How do you bind a surface that mixes oily side chains, the polar backbone of a strand and a pair of negatively charged glutamates? That is the problem posed by this site on a DUF6471 domain-containing protein from Bacteroidota.

The target: MKPWNEYIKRKLKSEMVKRGISNDELVQRLDRIGVEMSKSSLVNKISRGSFSAAFLIQCLYVIGCHEIEIEEPLSMVAENPVKYKKSKKKS

The starting minibinder, 66 residues long: MEELIARLNNVDDRIVDREFMRSARANGGRVYFHEAVVAALGASGEISEEEAEELIREIRRARRAS

Here is the predicted structure of the unmutated complex.
């Protein structure tokens, strides 16, 4: 399991529910700022939870969220001593 | 600012990830998207480093003034 991926997925979904934003609406809003993505691609990407900070920012911004508090993933990333992002931690 | 957020598509995702986390560390776990975006654009060369630094100062100044 990837706790960061689950966190950002849950965060995005939570903010969309809070604001009443559907996937169709998110697609439309992303398109308005020039970020083109089909509904099926969007749904797939969110479902996987393996999207970049760039995508997270774009989605949250267009639904009206301009900042977030990072609680759980920050402790995991900030505590990672290896410059590789995943499975290169071997002694 | 919408234009700058869209321009993240031109930036290596690793650069944006790095600046996102740098913003969180600098601000006690809170990420201010405009700040992180401008920093990433500057680090990638999408805008000059001088322009990025000035915009970040401006964003921070505006936030403190409110």
């Amino acid at each position: 399991m990837k706790p960061w991926n689950e966190y950002i997925k849950r965060k995005l979904k939570s903010e969309m529910v809070k604001r009443g934003i559907s996937n169709d609406e998110l697609v439309q809003r992303l398109d308005r700022i020039g970020v083109e993505m089909s509904k099926s691609s969007l749904v797939n990407k969110i479902s996987r939870g393996s999207f970049s900070a760039a995508f997270l920012i774009q989605c949250l911004y267009v639904i009206g969220c301009h900042e977030i508090e990072i609680e759980e993933p920050l402790s995991m990333v900030a505590e990672n001593p290896v410059k590789y992002k995943k499975s290169k931690k071997k002694s | 600012m919408e234009e700058l957020i869209a321009r993240l598509n031109n930036v290596d995702d690793r650069i944006v990830d790095r600046e996102f986390m740098r913003s969180a560390r600098a601000n006690g776990g809170r990420v201010y998207f405009h700040e992180a975006v401008v920093a990433a654009l500057g680090a990638s060369g999408e805008i000059s480093e001088e322009e990025a630094e000035e915009l970040i100062r401006e964003i921070r100044r505006a936030r403190r003034a409110s």

Every structure and verdict here is a computer prediction, not a lab measurement. Each variant makes two replacements in the binder, starting from the best design so far, and only improvements are carried forward.

Do I5V and F20V cost any binding? In the binder's first helix, Ile5 touches target Gln58 and Tyr61. In its second, Phe20 nestles among target Trp4, Ala53, Leu56, Ile57, Ile68 and Ile70.

Result: Yes, predicted binding drops. Val5 preserves the old contacts, but Val20 reaches only target Ala53, probably leaving a hydrophobic hollow underfilled.

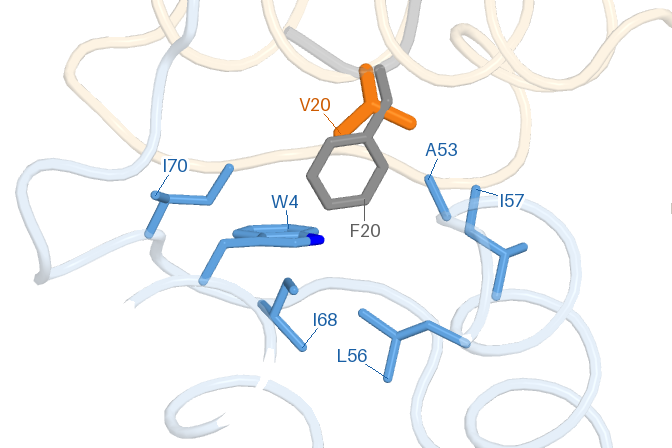
F20V, old side chain gray and new orange, with target Trp4, Ala53, Leu56, Ile57, Ile68 and Ile70 in blue. The close-ups each come from a single predicted structure, whose polar contacts are dashed; the text follows the consensus of the predictions, so the two can differ.

What's the likely effect of I5V with M21Y? Ile5 lies against target Gln58 and Tyr61, and second-helix Met21 against target Val77.

Result: Likely no real change in predicted binding. Val5 holds its contacts, and Tyr21 meets target Trp4. Unless the tyrosine is compensating, this points to F20V as the cause of the previous loss.

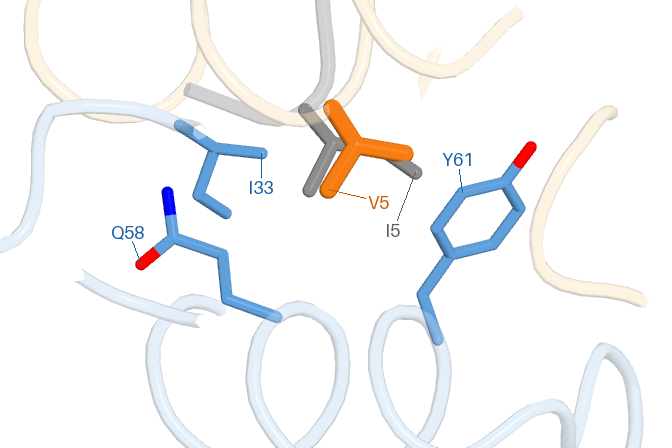
I5V beside target Ile33, Gln58 and Tyr61.

How would N9D and Y32D change the interaction? First-helix Asn9 hydrogen-bonds to target Gln58, while Tyr32, on the binder's strand, rests against target Glu67.

Result: They are predicted to weaken it. Asp9 keeps the hydrogen bond, but Asp32 brings a negative charge close to that glutamate, so repulsion is a plausible cause.

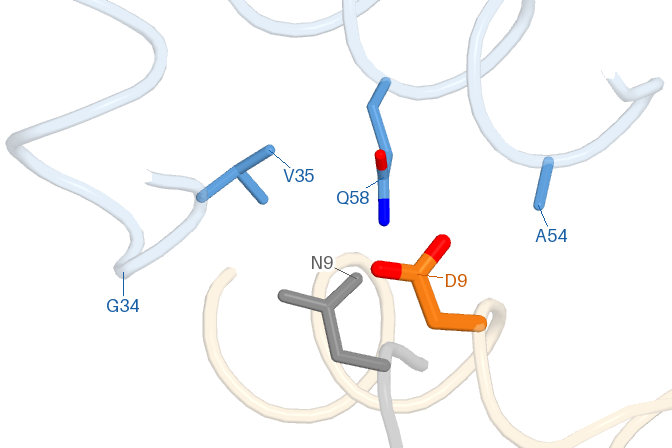
N9D with target Gly34, Val35, Ala54 and Gln58.

After V16R and V31R, how does the binder compare with the best design so far? Second-helix Val16 covers target Ala53 and Ala54, and strand residue Val31 pairs backbone to backbone with target Ile68.

Result: It is predicted to bind far worse, with no reliable bound arrangement. Long, charged arginines may fit poorly against these nonpolar surfaces.

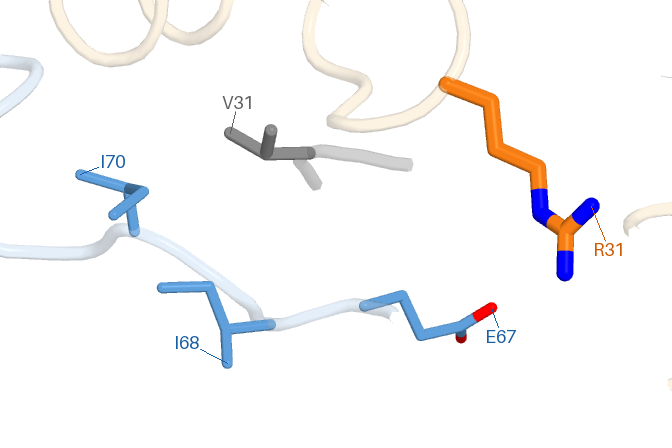
V31R, overlaid on the earlier design's pose, near target Glu67, Ile68 and Ile70.

Is there a price for V31L and F33L? Val31 pairs with target Ile68. Third-helix Phe33 contacts target Ile57, Leu60 and Cys65 through Ile68, with a backbone hydrogen bond to His66.

Result: Yes, modelled binding weakens. Leu31 adds packing on target Ile68 and Ile70. Leu33 gains target Tyr61 but loses Cys65, Glu67 and Ile68, and the binder's second helix sheds contacts too. Leucine may be a poor substitute for the flat ring.

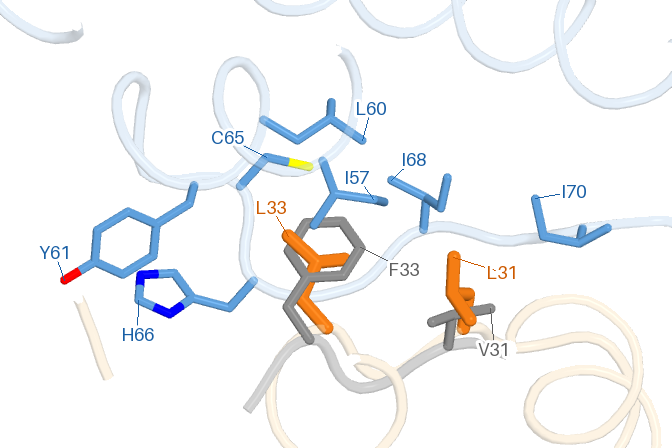
F33L and V31L among target Ile57, Leu60, His66, Ile68 and Ile70.

What should we expect from F20Y and R25F, both in the second helix? Phe20 occupies the hollow by target Trp4 and Leu56, while Arg25 just grazes target Leu74.

Result: A large predicted loss, with no trustworthy placement of the binder. Burying tyrosine's hydroxyl could be costly, though R25F may contribute.

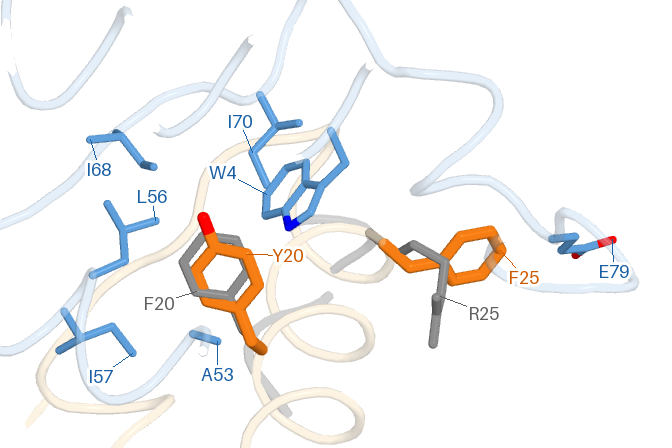
F20Y and R25F with target Trp4, Leu56, Ile57, Ile70 and Glu79.

How would I15T and V31R affect the interaction? Second-helix Ile15 has no lasting target contact, and Val31 pairs with target Ile68.

Result: They would greatly weaken it, by prediction, and no convincing complex emerges. Both variants carrying V31R fare this way, suggesting that charge is unwelcome here, although neither isolates it.

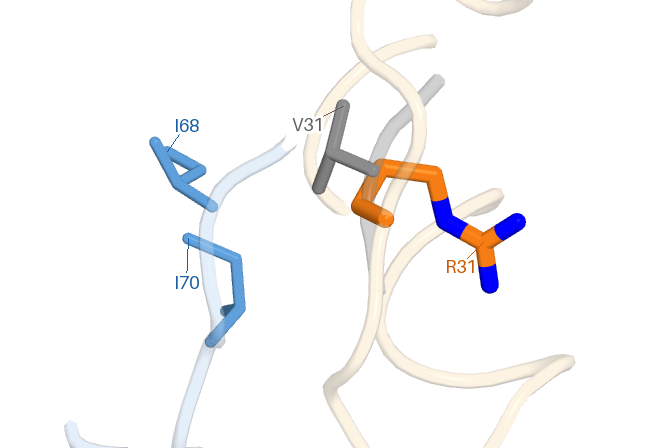
V31R beside target Ile68 and Ile70.

With E2F and S23H, how does the binder compare? First-helix Glu2 touches target Ile33 and Tyr61, while second-helix Ser23 makes no consistent contact.

Result: It is predicted to bind better and becomes the best design so far. Phe2 touches only target Tyr61, and His23 remains unengaged. Binder Ala6 and Asn9 gain contacts with target Ile33, and binder Leu8 with target Gln58. The first helix may sit more snugly, but either replacement could be responsible.

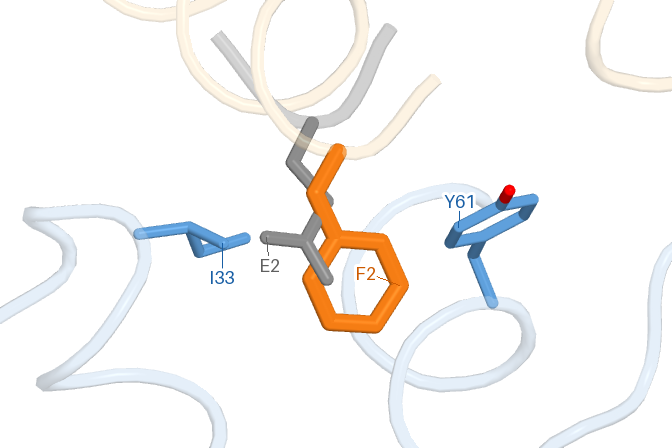
E2F next to target Ile33 and Tyr61.

Do D17T and F33L cost us anything? Second-helix Asp17 hydrogen-bonds to the backbone of target Ala53, and Phe33 sits between the target's helix and strand.

Result: Yes, computed binding falls. Thr17 loses that bond, although binder Asp13 forms new ones nearby. Leu33 again misses target Cys65, Glu67 and Ile68, and the first helix's recent gains disappear. Any of these losses could matter.

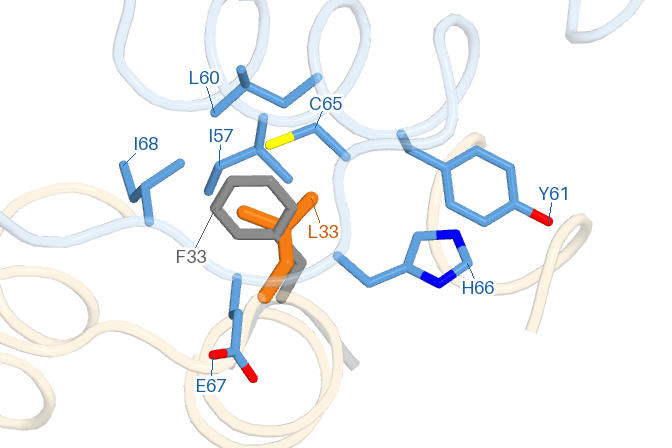
F33L among target Ile57, Leu60, Tyr61 and Cys65 through Ile68.

What are I5R and A24I likely to do? Ile5 leans on target Gln58 and Tyr61, while second-helix Ala24 now has no regular partner.

Result: Predicted binding falls steeply, leaving no dependable structure to inspect. Position 5 appears to tolerate valine, so arginine's charge or length may be the trouble, as may extra bulk at 24.

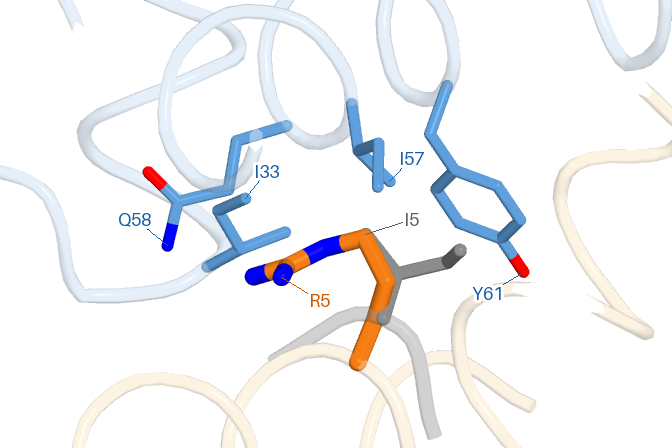
I5R with target Ile33, Ile57, Gln58 and Tyr61.

How would M21A and A36V alter the interaction? Met21 now rests on target Leu74, and third-helix Ala36 only brushes target Ile57.

Result: They are predicted to strengthen it, and both are carried forward. Val36 takes over from binder Val37 against target Ile57, Ala21 skims target Val77, and binder Val31 gains target Ile70. Trimming one side chain while enlarging another may improve the hydrophobic fit.

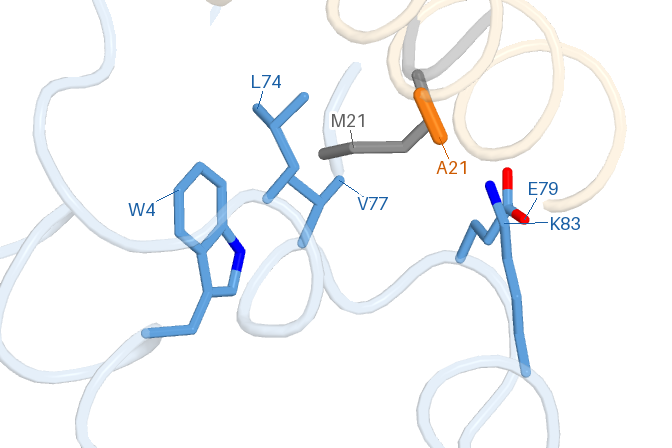
M21A near target Trp4, Leu74 and Val77.

Following V31I and Y32S, where does the binder stand? Val31 pairs with target Ile68 and touches Ile70, while Tyr32 lies along target Glu67.

Result: Its expected binding is worse. Ile31 adds packing on target Ile68, but Ser32 hardly reaches the target, and binder Arg30 loses its salt bridge to target Glu67. The tyrosine may help organize this edge.

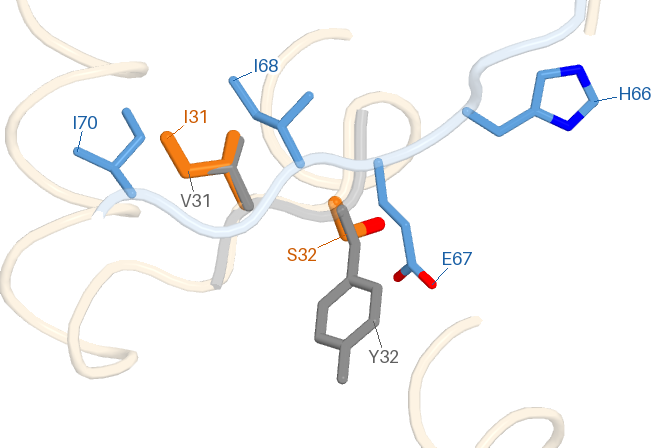
V31I and Y32S opposite target His66, Glu67, Ile68 and Ile70.

Do A24E and F33W carry a cost? Ala24 lightly touches target Ile70 and Leu74, and Phe33 spans the pocket from target Ile57 to Ile68.

Result: Yes, a large one in predicted binding. Glu24 presses a charge against its two nonpolar neighbours, while Trp33 trades target Glu67 and Ile68 for Tyr61. First-helix contacts also go, so the larger ring may displace the binder.

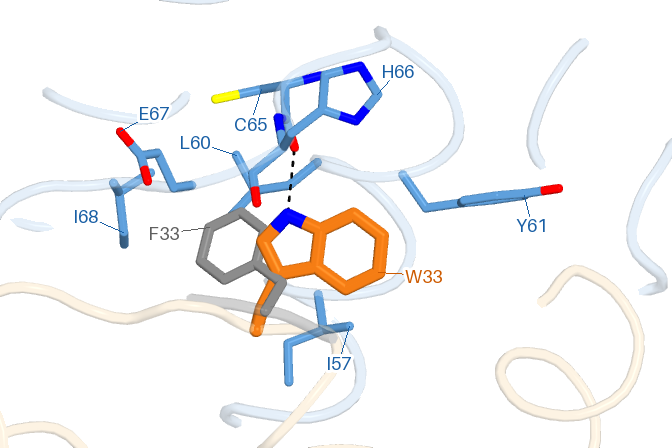
F33W amid target Ile57, Leu60, Tyr61 and Cys65 through Ile68.

What's the likely effect of G29R and F33K? Loop residue Gly29 shares a backbone hydrogen bond with target Ile70, as pocket-filling Phe33 does with target His66.

Result: A large loss in modelled binding. Arg29 keeps its bond and adds contacts, whereas Lys33 loses its own and puts a charge beside target Ile57 and Leu60, probably an expensive burial.

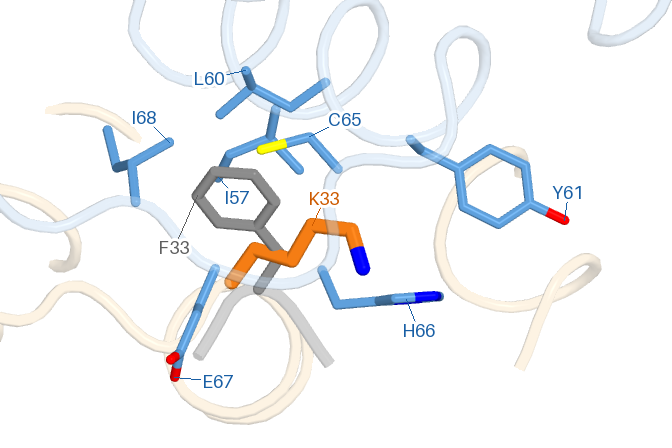
F33K with target Ile57, Leu60, Tyr61 and His66.

How would F2I and R25H change things? Phe2 sits against target Tyr61, and Arg25 scarcely reaches target Leu74.

Result: Predicted binding stays about level, so neither is kept. Ile2 touches target Ile33 and Tyr61, and His25 grazes target Ala78. Position 2 apparently does not require a ring.

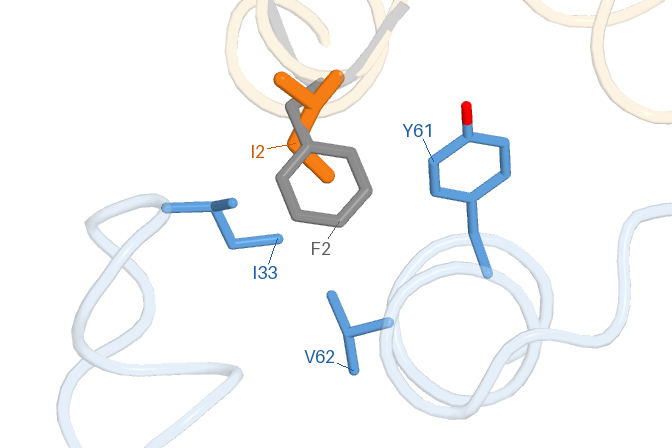
F2I beside target Ile33, Tyr61 and Val62.

Given V31Y and F33A, how does the binder measure up? Val31 meets target Ile68 and Ile70, next to Phe33 in the pocket by target Ile57 and Leu60.

Result: It is computed to bind far worse. Tyr31 extends to target Ile57, but Ala33 retains only a contact with target His66. A neighbouring ring seemingly cannot make up for the vacated pocket.

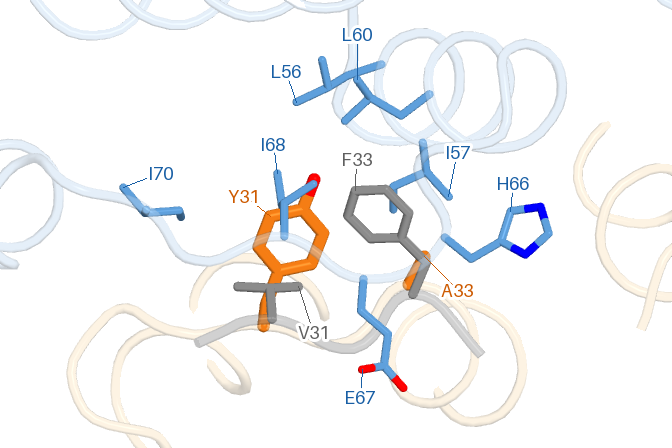
V31Y and F33A among target Ile57, Leu60, His66, Ile68 and Ile70.

Do we give up binding with N9L and G29E? Asn9 hydrogen-bonds to target Gln58 and the backbone of Ile33, and Gly29 to the backbone of target Ile70.

Result: Yes, the predicted loss is large. Leu9 touches target Gly34 and Val35 but forfeits the hydrogen bonds. Glu29 keeps its backbone bond yet approaches the like charge of target Glu69. Both effects plausibly hurt.

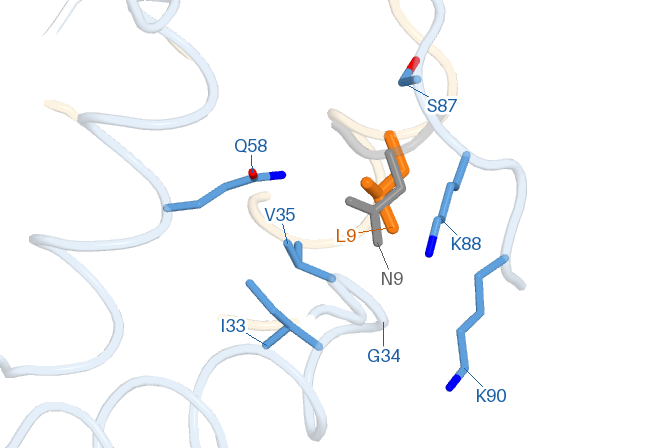
N9L near target Ile33, Gly34, Val35 and Gln58.

What would V16F and F20K likely do? Val16 covers target Ala53 and Ala54, and Phe20 now contacts target Trp4, Ala53, Leu56, Ile57, Ile70 and Val77.

Result: Expected binding drops sharply, and the binder's position becomes uncertain. Lysine probably suits the oily hollow poorly, and Phe16 may crowd the target's alanines.

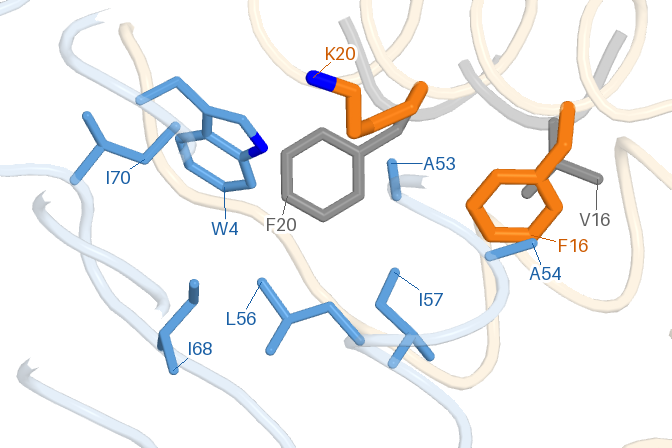
F20K and V16F with target Trp4, Ala53, Ala54, Leu56 and Ile57.

How would A24D and R30I shift the interaction? Ala24 brushes target Ile70 and Leu74, while strand residue Arg30 forms salt bridges with target Glu67 and Glu69.

Result: They are predicted to weaken it greatly. Ile30 makes only glancing contact and Asp24 finds no steady partner. Removing a positive charge while adding a negative one likely works against this acidic strand.

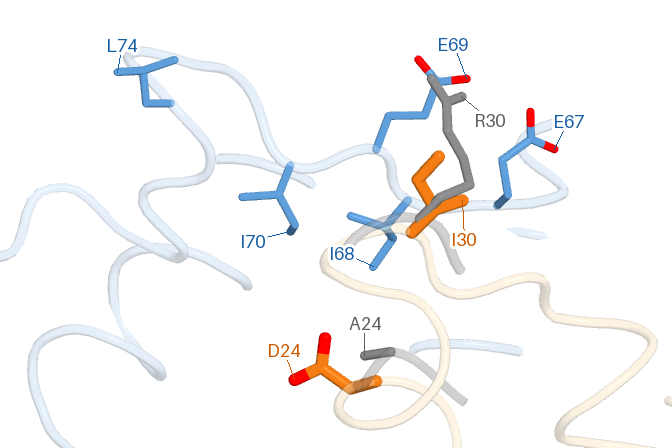
R30I and A24D near target Glu67, Glu69, Ile70 and Leu74.

The best design overall carries E2F, M21A, S23H and A36V. Its interface is confidently modelled, and it is predicted to bind far better than the starting design.

Its sequence: MFELIARLNNVDDRIVDREFARHARANGGRVYFHEVVVAALGASGEISEEEAEELIREIRRARRAS

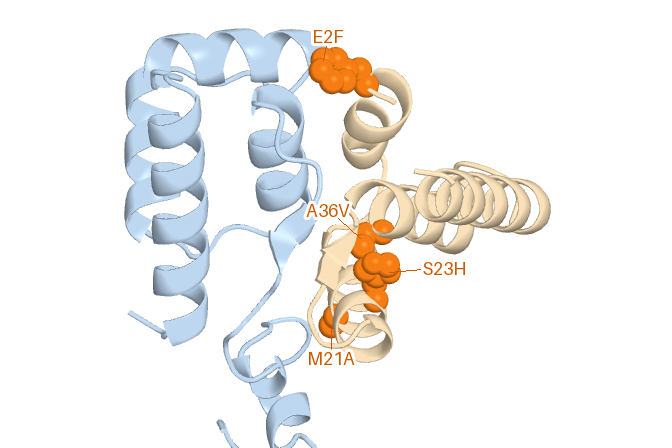
The final complex, target pale blue and binder pale orange, with side chains that differ from the start as orange spheres.

So what does this target want? The predictions favor phenylalanines at binder positions 20 and 33, one in the hollow by target Trp4 and the other beside target Leu60. Every variant replacing either fares worse, though always with a second replacement alongside. Between them, binder Gly29 and Val31 pair with the target's backbone, and binder Arg30 and Tyr32 attend to its glutamates.

Around that core, the predictions favor nonpolar side chains at binder positions 2 and 5 against target Tyr61, hydrogen bonding from binder Asn9 and Asp17, and compact residues at 16, 21 and 36 (valine, alanine and valine). They argue against acids at 24, 29 and 32, and against long positive side chains at 5, 16, 20, 31 and 33. Positive charge looks best placed at position 30, where target Glu67 and Glu69 can meet it.